User: My target is an 8-oxo-dGTP diphosphatase from Bacteroidota: MRCRPAIVIMENDHVLLMRYQFGSGMVYNFPGGNPDPGEIFTETIIRECREELAVEVEVGKLLLMGEIPGKEDKKSALHILFEGSIVSGIPILQAHETTAQEICWIPISQLASLHLYPNVGVALQDLVFLQKKGEYVGAIQQPWVD

My starting design is a 65-residue minibinder: KNYSKDDVAKYKKLVKEYGVSDEKGEELADDFLDFLLEKKEQGAFKEPDDDEFEDLFEMFLVANA

This is the structural model for those sequences.
């Protein structure tokens, strides 16, 4: 199973996302990445934010986790999203550390309509509206190419 | 050639797990390899490990959804 810890940074009703461009298509993702050997998820998030965005972050409470089920050759993926905040620096994309095209502040109200990976925009909007946290959402419904 | 036959075979095998046709799978595998080579030539990132590769490939598929 792959594990991808990530951080949901919310400021002024906007979420910090990273936009990836693949030809004419695009996808949004949360800052984060795969753990290095010996890291716990919060350490991974702090390291990835330093590397990709040149910021220091504080990782707060668990917001949600969900799974994208695997198959024979495809690993299952566990996505773990924490709430957090920038405590130092201004986010600047570090192009040598990431394939992302740009950093975006996106209104929380738009999350459900984005091409997100993981596809948790509806779940996050609901959590924010209901003031919930620590949600296990089960299987994440991720649309793939036809 | 710009990418190895082993790399192409790996991506074609993996893409079958996502329920795409063989023809679409070959197109996607070629396009993804071209993207990776372009980013490497630009110095934009280091070669991903297996888990980083699957994350990036899945984002690539979502972007083409």
């Amino acid at each position: 199973m792959r594990c991808r810890p990530a951080i949901v940074i919310m400021e002024n009703d906007h979420v910090l996302l990273m936009r990836y461009q693949f030809g004419s298509g695009m996808v949004y993702n949360f800052p984060g990445g795969n753990p290095d050997p010996g890291e716990i998820f919060t350490e991974t998030i702090i390291r990835e934010c330093r590397e990709e965005l040149a910021v220091e972050v504080e990782v707060g409470k668990l917001l949600l986790m969900g799974e994208i089920p695997g198959k024979e050759d495809k690993k299952s993926a566990l996505h773990i999203l924490f709430e957090g905040s920038i405590v130092s620096g201004i986010p600047i994309l570090q192009a040598h550390e990431t394939t992302a095209q740009e950093i975006c502040w996106i209104p929380i109200s738009q999350l459900a309509s984005l091409h997100l990976y993981p596809n948790v925009g509806v779940a996050l909007q609901d959590l924010v509206f209901l003031q919930k946290k620590g949600e296990y959402v089960g299987a994440i419904q991720q649309p793939w190419v036809d | 050639k710009n990418y190895s036959k082993d790399d192409v075979a790996k991506y074609k095998k993996l893409v079958k797990e996502y329920g795409v046709s063989d023809e679409k799978g070959e197109e996607l595998a070629d396009d993804f390899l071209d993207f990776l080579l372009e980013k490497k030539e630009q110095g934009a990132f280091k070669e991903p490990d297996d888990d980083e590769f699957e994350d990036l490939f899945e984002m690539f598929l979502v972007a083409n959804a």

Where does it sit on the target?

Model: The structures and outcomes here are all computed predictions, so experiments could show something different. The site includes the target's strand residues Y20, F22 and V27, its loop residues T99, H115, Y117, W144 and V145, and its positively charged R2 and K74.

The binder's helix 3 supplies most of the contacts, with acidic side chains near the target's R2 and nonpolar ones against its aromatic rings. Helix 2 reaches the target's F22, T99 and V145, while helix 1 lies beside its D73 and K74. Each step is compared with the reference, the best design so far, which is initially the starting sequence.

User: What happens with A44R, E52L and A63F together?

Model: The modelled interface deteriorates sharply, so the reference stays. Beforehand, the binder's loop residue A44 skims the target's A95 to T98, while on helix 3, E52 rests against the target's N34 and A63 fits against its F22, G25, M26 and V27. The variant cannot be placed reliably, so its contacts are unknown. A phenylalanine may overfill the space around A63, but no change is tested alone.

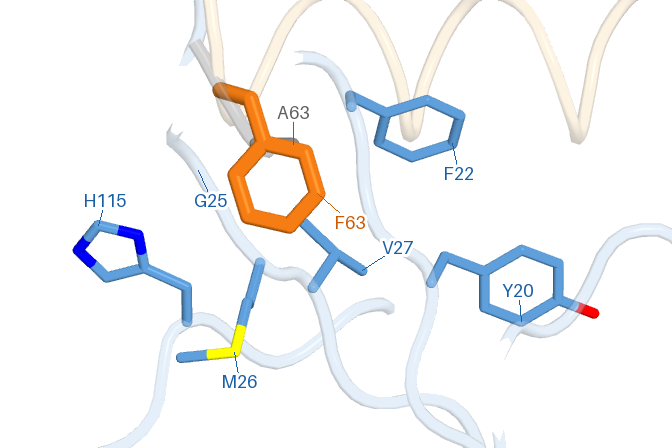
The binder's A63F is shown near the target's F22, G25, M26 and V27, with the old side chain gray, the new one orange and target residues blue. Throughout, dashed lines are the polar contacts of just the one model drawn; the text counts only contacts that most of the models share.

User: What about E41K on helix 2?

Model: It is about level by the score and is not kept. Neither side chain makes a lasting contact with the target, which probably explains why reversing the charge matters so little.

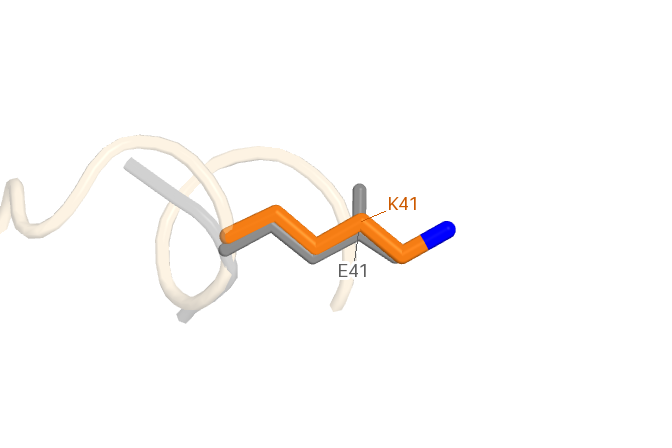
The binder's E41K is shown, with no target residue near enough to draw.

User: And E58S on helix 3?

Model: The design is about as likely to bind, by the model, and E58 stays. The glutamate forms salt bridges with the target's R2 and K74 and a hydrogen bond with its Y117. Serine gives these up but still touches the target's Y117 and W144. The binder's D55 may compensate, since it gains a salt bridge to the target's R4 and a hydrogen bond to Y117.

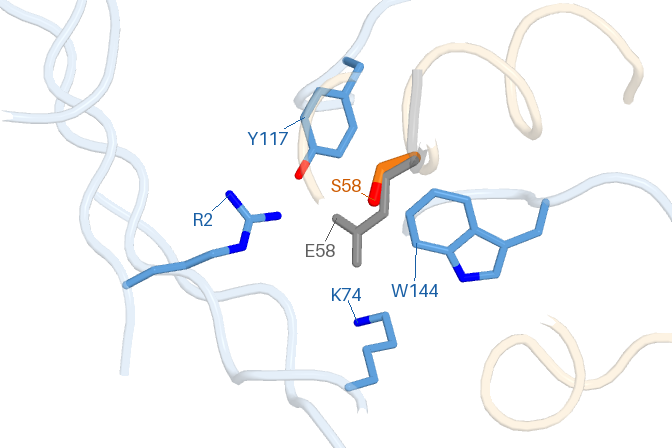
The binder's E58S is shown with the target's R2, K74, Y117 and W144.

User: How does F60A, on the same helix, fare?

Model: The modelled interface improves, and this becomes the reference. Alanine touches the target's F22 just as phenylalanine does, so that contact needs no ring. Elsewhere, the binder's D31 now meets the target's G23, and helix 1 shifts some contacts from the target's K74 to K71 and D73. A smaller side chain may let the binder settle more comfortably around F22.

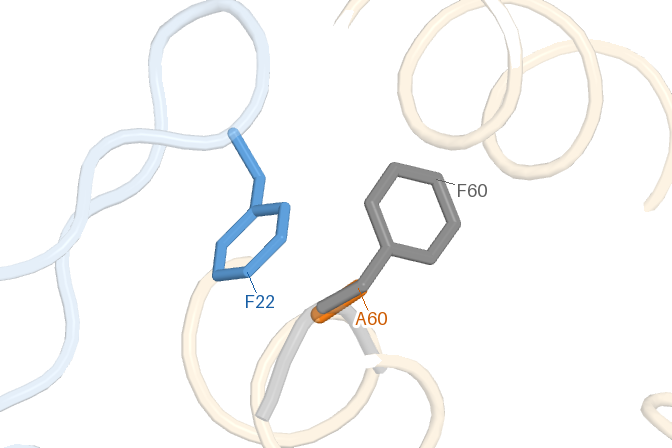
The binder's F60A is shown beside the target's F22.

User: What does L14N do on helix 1?

Model: It is expected to give a weaker binder and is dropped. Leucine lies against the target's D73, whereas asparagine touches and hydrogen-bonds to its K74. Meanwhile, the binder's E17 loses its hydrogen bonds to the target's backbone at E72 and D73. The new polar contact may not repay that disturbance, and asparagine also suits helices less well than leucine.

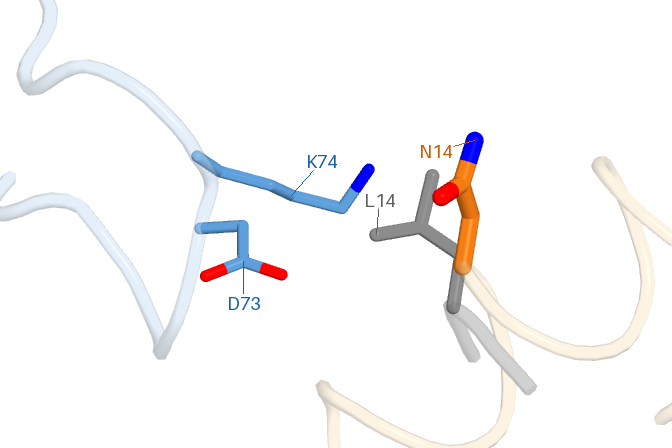
The binder's L14N is shown with the target's D73 and K74.

User: What about A44Q, in the loop after helix 2?

Model: This variant is inferior by the score, so A44 stays. In the reference, alanine sits against the target's T99. Glutamine loses that contact and only grazes the target's A95 to T98, and some helix 1 contacts go too. A short side chain seems to fit better here, which would also agree with the step containing A44R.

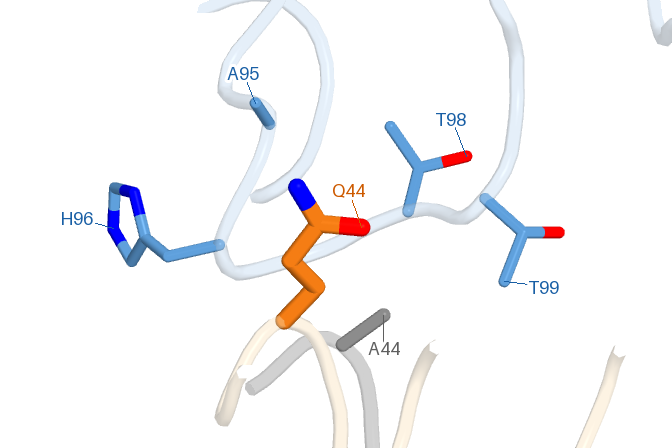
The binder's A44Q is shown near the target's A95, H96, T98 and T99.

User: Suppose E52L, A60M and V62A come together on helix 3?

Model: The design is far less likely to bind, by the model, and none is kept. In the reference, E52 brushes the target's N34 and A60 touches its F22. V62 nestles among the target's V27, H115, Y117, Q142 and W144, with a backbone hydrogen bond to H115. The variant has no dependable placement to compare. Shrinking V62 may leave a hollow, and methionine may restore unwanted bulk at 60, but these effects cannot be separated.

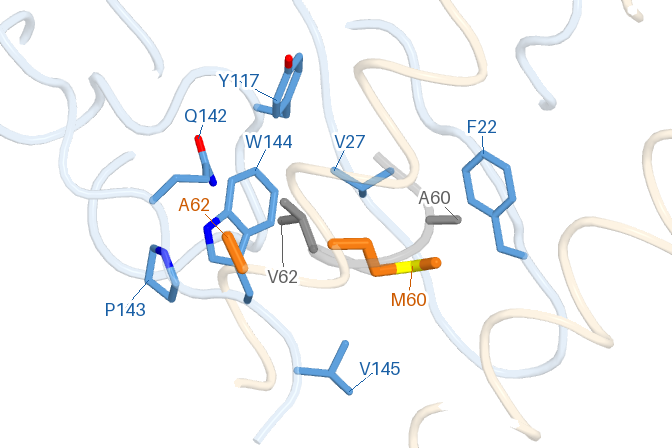
The binder's V62A and A60M are shown near the target's F22, V27, Y117 and W144, with the variant laid onto the earlier design's pose.

User: How about Y18Q on helix 1?

Model: The modelled interface deteriorates greatly, and Y18 remains. Tyrosine lies against the target's K71 and W144. Glutamine touches its K74 and W144 and even adds a hydrogen bond to W144, while the binder's L14 and E17 lose contacts. This suggests that the broad aromatic ring provides support that a hydrogen bond cannot replace.

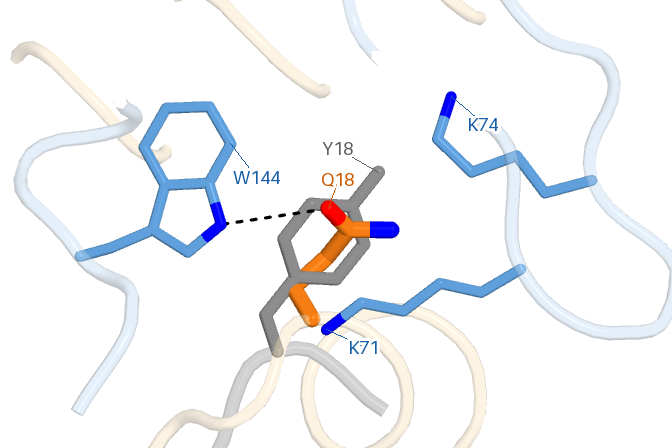
The binder's Y18Q is shown with the target's K71, K74 and W144.

User: And V20I, in the loop after helix 1?

Model: This is expected to be a stronger binder, and it becomes the reference, carrying F60A along. The contacts do not readily explain why: valine rests on the target's V145, while isoleucine only skims V145 and D146 in this prediction. The benefit may be indirect, as the binder's D31 and K39 gain contacts with the target's F22 and Q101 respectively, though helix 1 loses others.

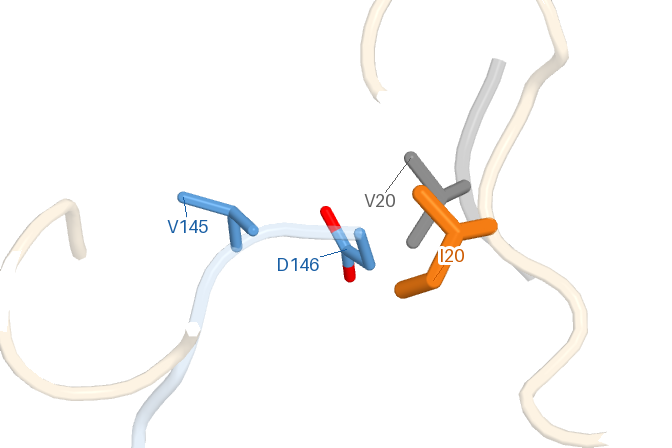
The binder's V20I is shown near the target's V145 and D146, with the old binder laid onto the new pose.

User: What comes of combining S21T, F35Y and E58D?

Model: The combination is inferior by the score and is set aside. Loop residue S21 has a faint contact with the target's D146, which threonine lacks. On helix 2, tyrosine keeps F35's contacts with the target's F22 and T99 and adds hydrogen bonds to T99. Aspartate at 58 keeps the salt bridge to the target's R2 but loses the one to K74. Since E58S loses both without clear cost, that loss is a doubtful explanation, and the responsible change remains unknown.

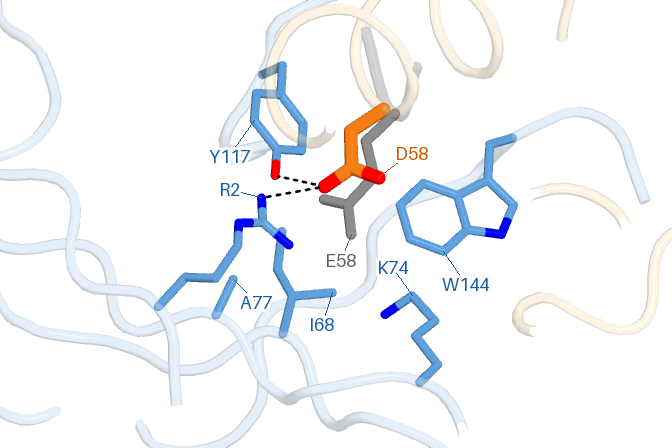
The binder's E58D is shown with the target's R2, K74, Y117 and W144.

User: What does F32T do on helix 2?

Model: It makes the design much less likely to bind, by the model, so F32 stays. Phenylalanine meets the target's F22, whereas threonine holds no steady contact with the target. A small, beta-branched residue offers less nonpolar surface and favors helices less, so it may undermine the binder's own fold as well.

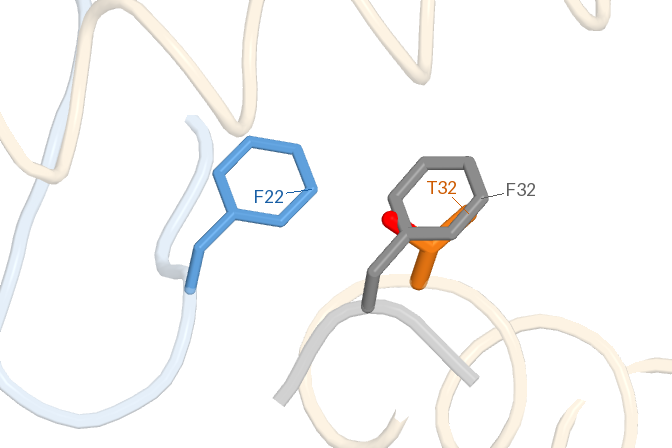
The binder's F32T is shown beside the target's F22.

User: And D31E, next door?

Model: The modelled interface is about as good as before, and the reference stands. Aspartate touches the target's F22 and G23, and glutamate only G23. Lengthening the side chain while keeping its charge appears to matter little.

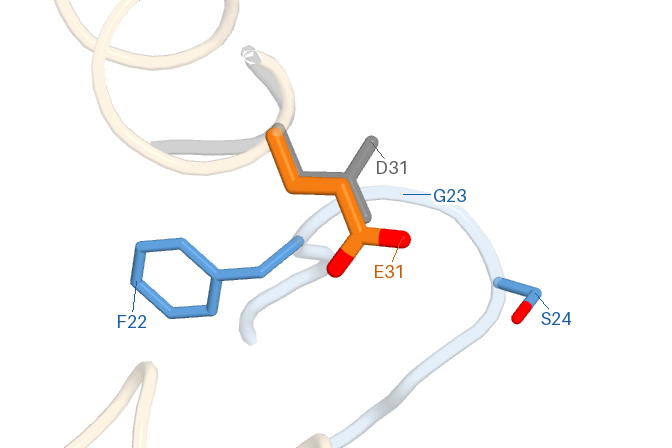
The binder's D31E is shown with the target's F22, G23 and S24.

User: What happens with D31A, E52L and N64H?

Model: The design is superior by the score, and all three changes enter the reference. A31 keeps the contact with the target's F22 while removing a charge beside that ring. L52 trades glutamate's light touch on the target's N34 for a contact with T99. At the end of helix 3, N64 only brushes the target, whereas histidine lies against its G25 and hydrogen-bonds to its F22 backbone. The binder's K39 also gains hydrogen bonds to the target's backbone at A95 and T98.

Any of these could contribute. E52L also appears in two steps that fare very badly, which shows how little a combined result says about one member.

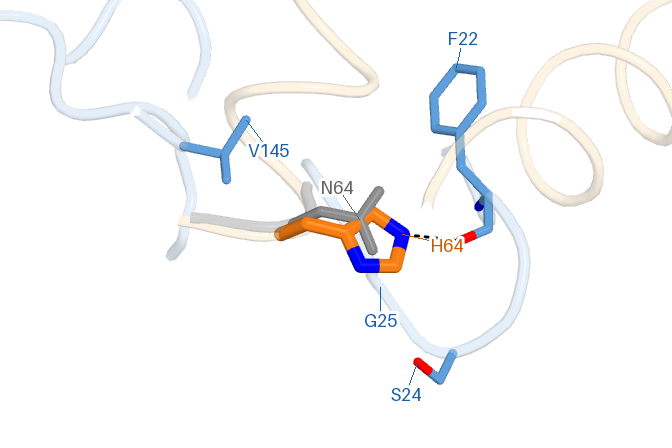
The binder's N64H is shown with the target's F22, S24, G25 and V145.

User: What about A60Y?

Model: A weaker binder is expected, so A60 stays. Tyrosine still touches the target's F22, but the binder's A31 loses its contact there, and K39 loses its hydrogen bonds to the target's A95 and T98. Alanine now outperforms both phenylalanine and tyrosine, suggesting that a ring here disturbs the fit of helix 2.

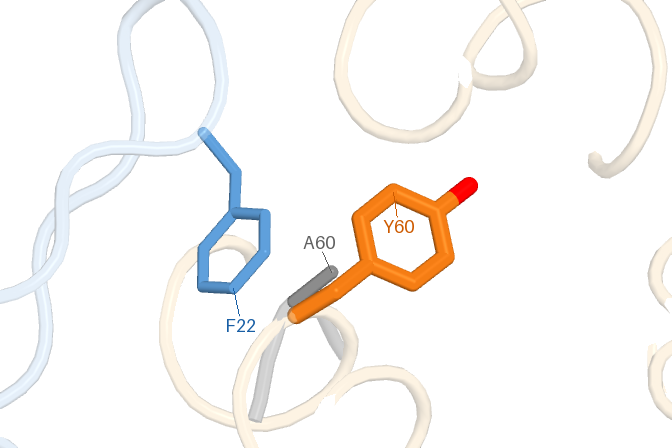
The binder's A60Y is shown beside the target's F22.

User: How do L14D, Y18R and F45V do together?

Model: The modelled interface deteriorates severely, and the reference is unchanged. L14's light touch on the target's K74 disappears, as do Y18's contacts with its K74 and W144. In the binder's loop, valine only just reaches the target's T99, where F45 sits closely. Losing the tyrosine is a plausible cause given Y18Q, but the other changes may share the blame.

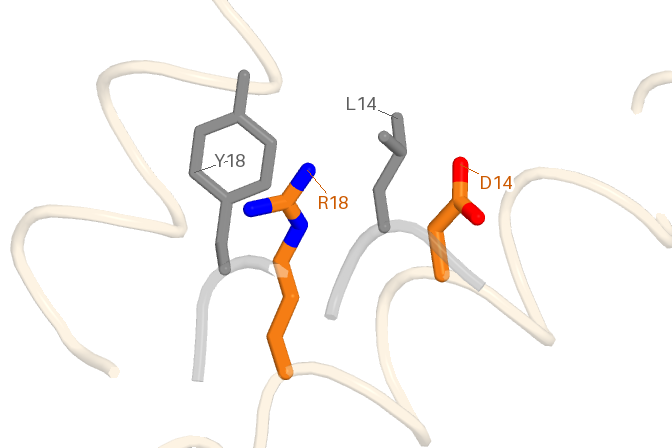
The binder's Y18R and L14D are shown with the old binder laid onto the new pose and no target residue near enough to draw.

User: And Q42E on helix 2?

Model: It is essentially tied by the score and is not adopted. Both side chains merely graze the target's A95 and H96, so the added charge probably has little to act on.

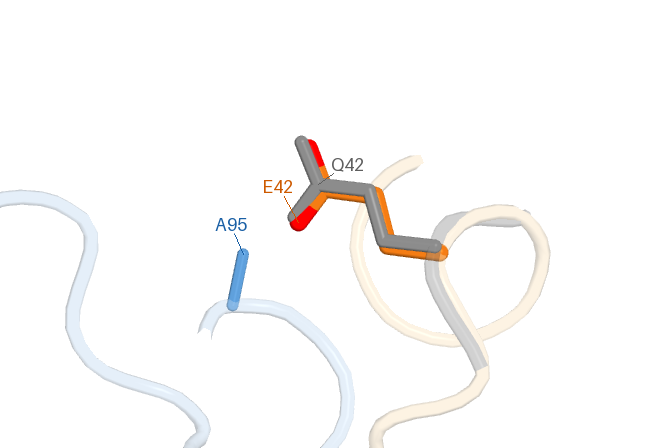
The binder's Q42E is shown near the target's A95.

User: Which design is best overall?

Model: It is the one carrying V20I, D31A, E52L, F60A and N64H: KNYSKDDVAKYKKLVKEYGISDEKGEELADAFLDFLLEKKEQGAFKEPDDDLFEDLFEMALVAHA

It is far superior to the start by the score, and its interface is predicted with confidence.

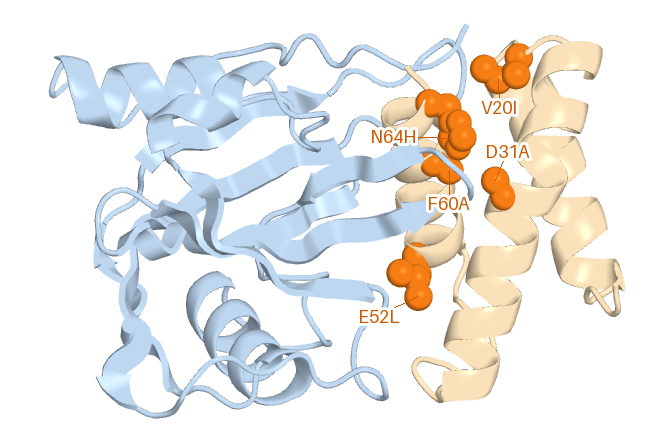
The whole final complex is shown with the target pale blue, the binder pale orange and the side chains that differ from the start as orange spheres.

User: What does this target want from a binder?

Model: The predictions favor a closely fitted nonpolar surface around the target's F22, with an aromatic ring at binder position 32 and a small residue at 60. They also favor tyrosine at 18 against the target's W144, isoleucine at 20 near its V145, leucine over asparagine at 14, and alanine at 44. The binder's M59, L61, V62 and A63 cover the patch around the target's V27, Y117 and W144, while F35, K39 and F45 meet its T99, although none of these is tested alone. A31, L52 and H64 are favored as a set.

Acidic residues at binder positions 54, 55 and 58 pair with the target's R2, though 58 tolerates serine, and positions 41 and 42 tolerate the charge changes tried. The predictions argue against bulk at 44 and 60, and against trading the hydrophobic side chains at 14, 18 and 32 for polar ones, even where that adds a hydrogen bond. Shrinking V62 or enlarging A63 also looks risky, though only combined changes support that.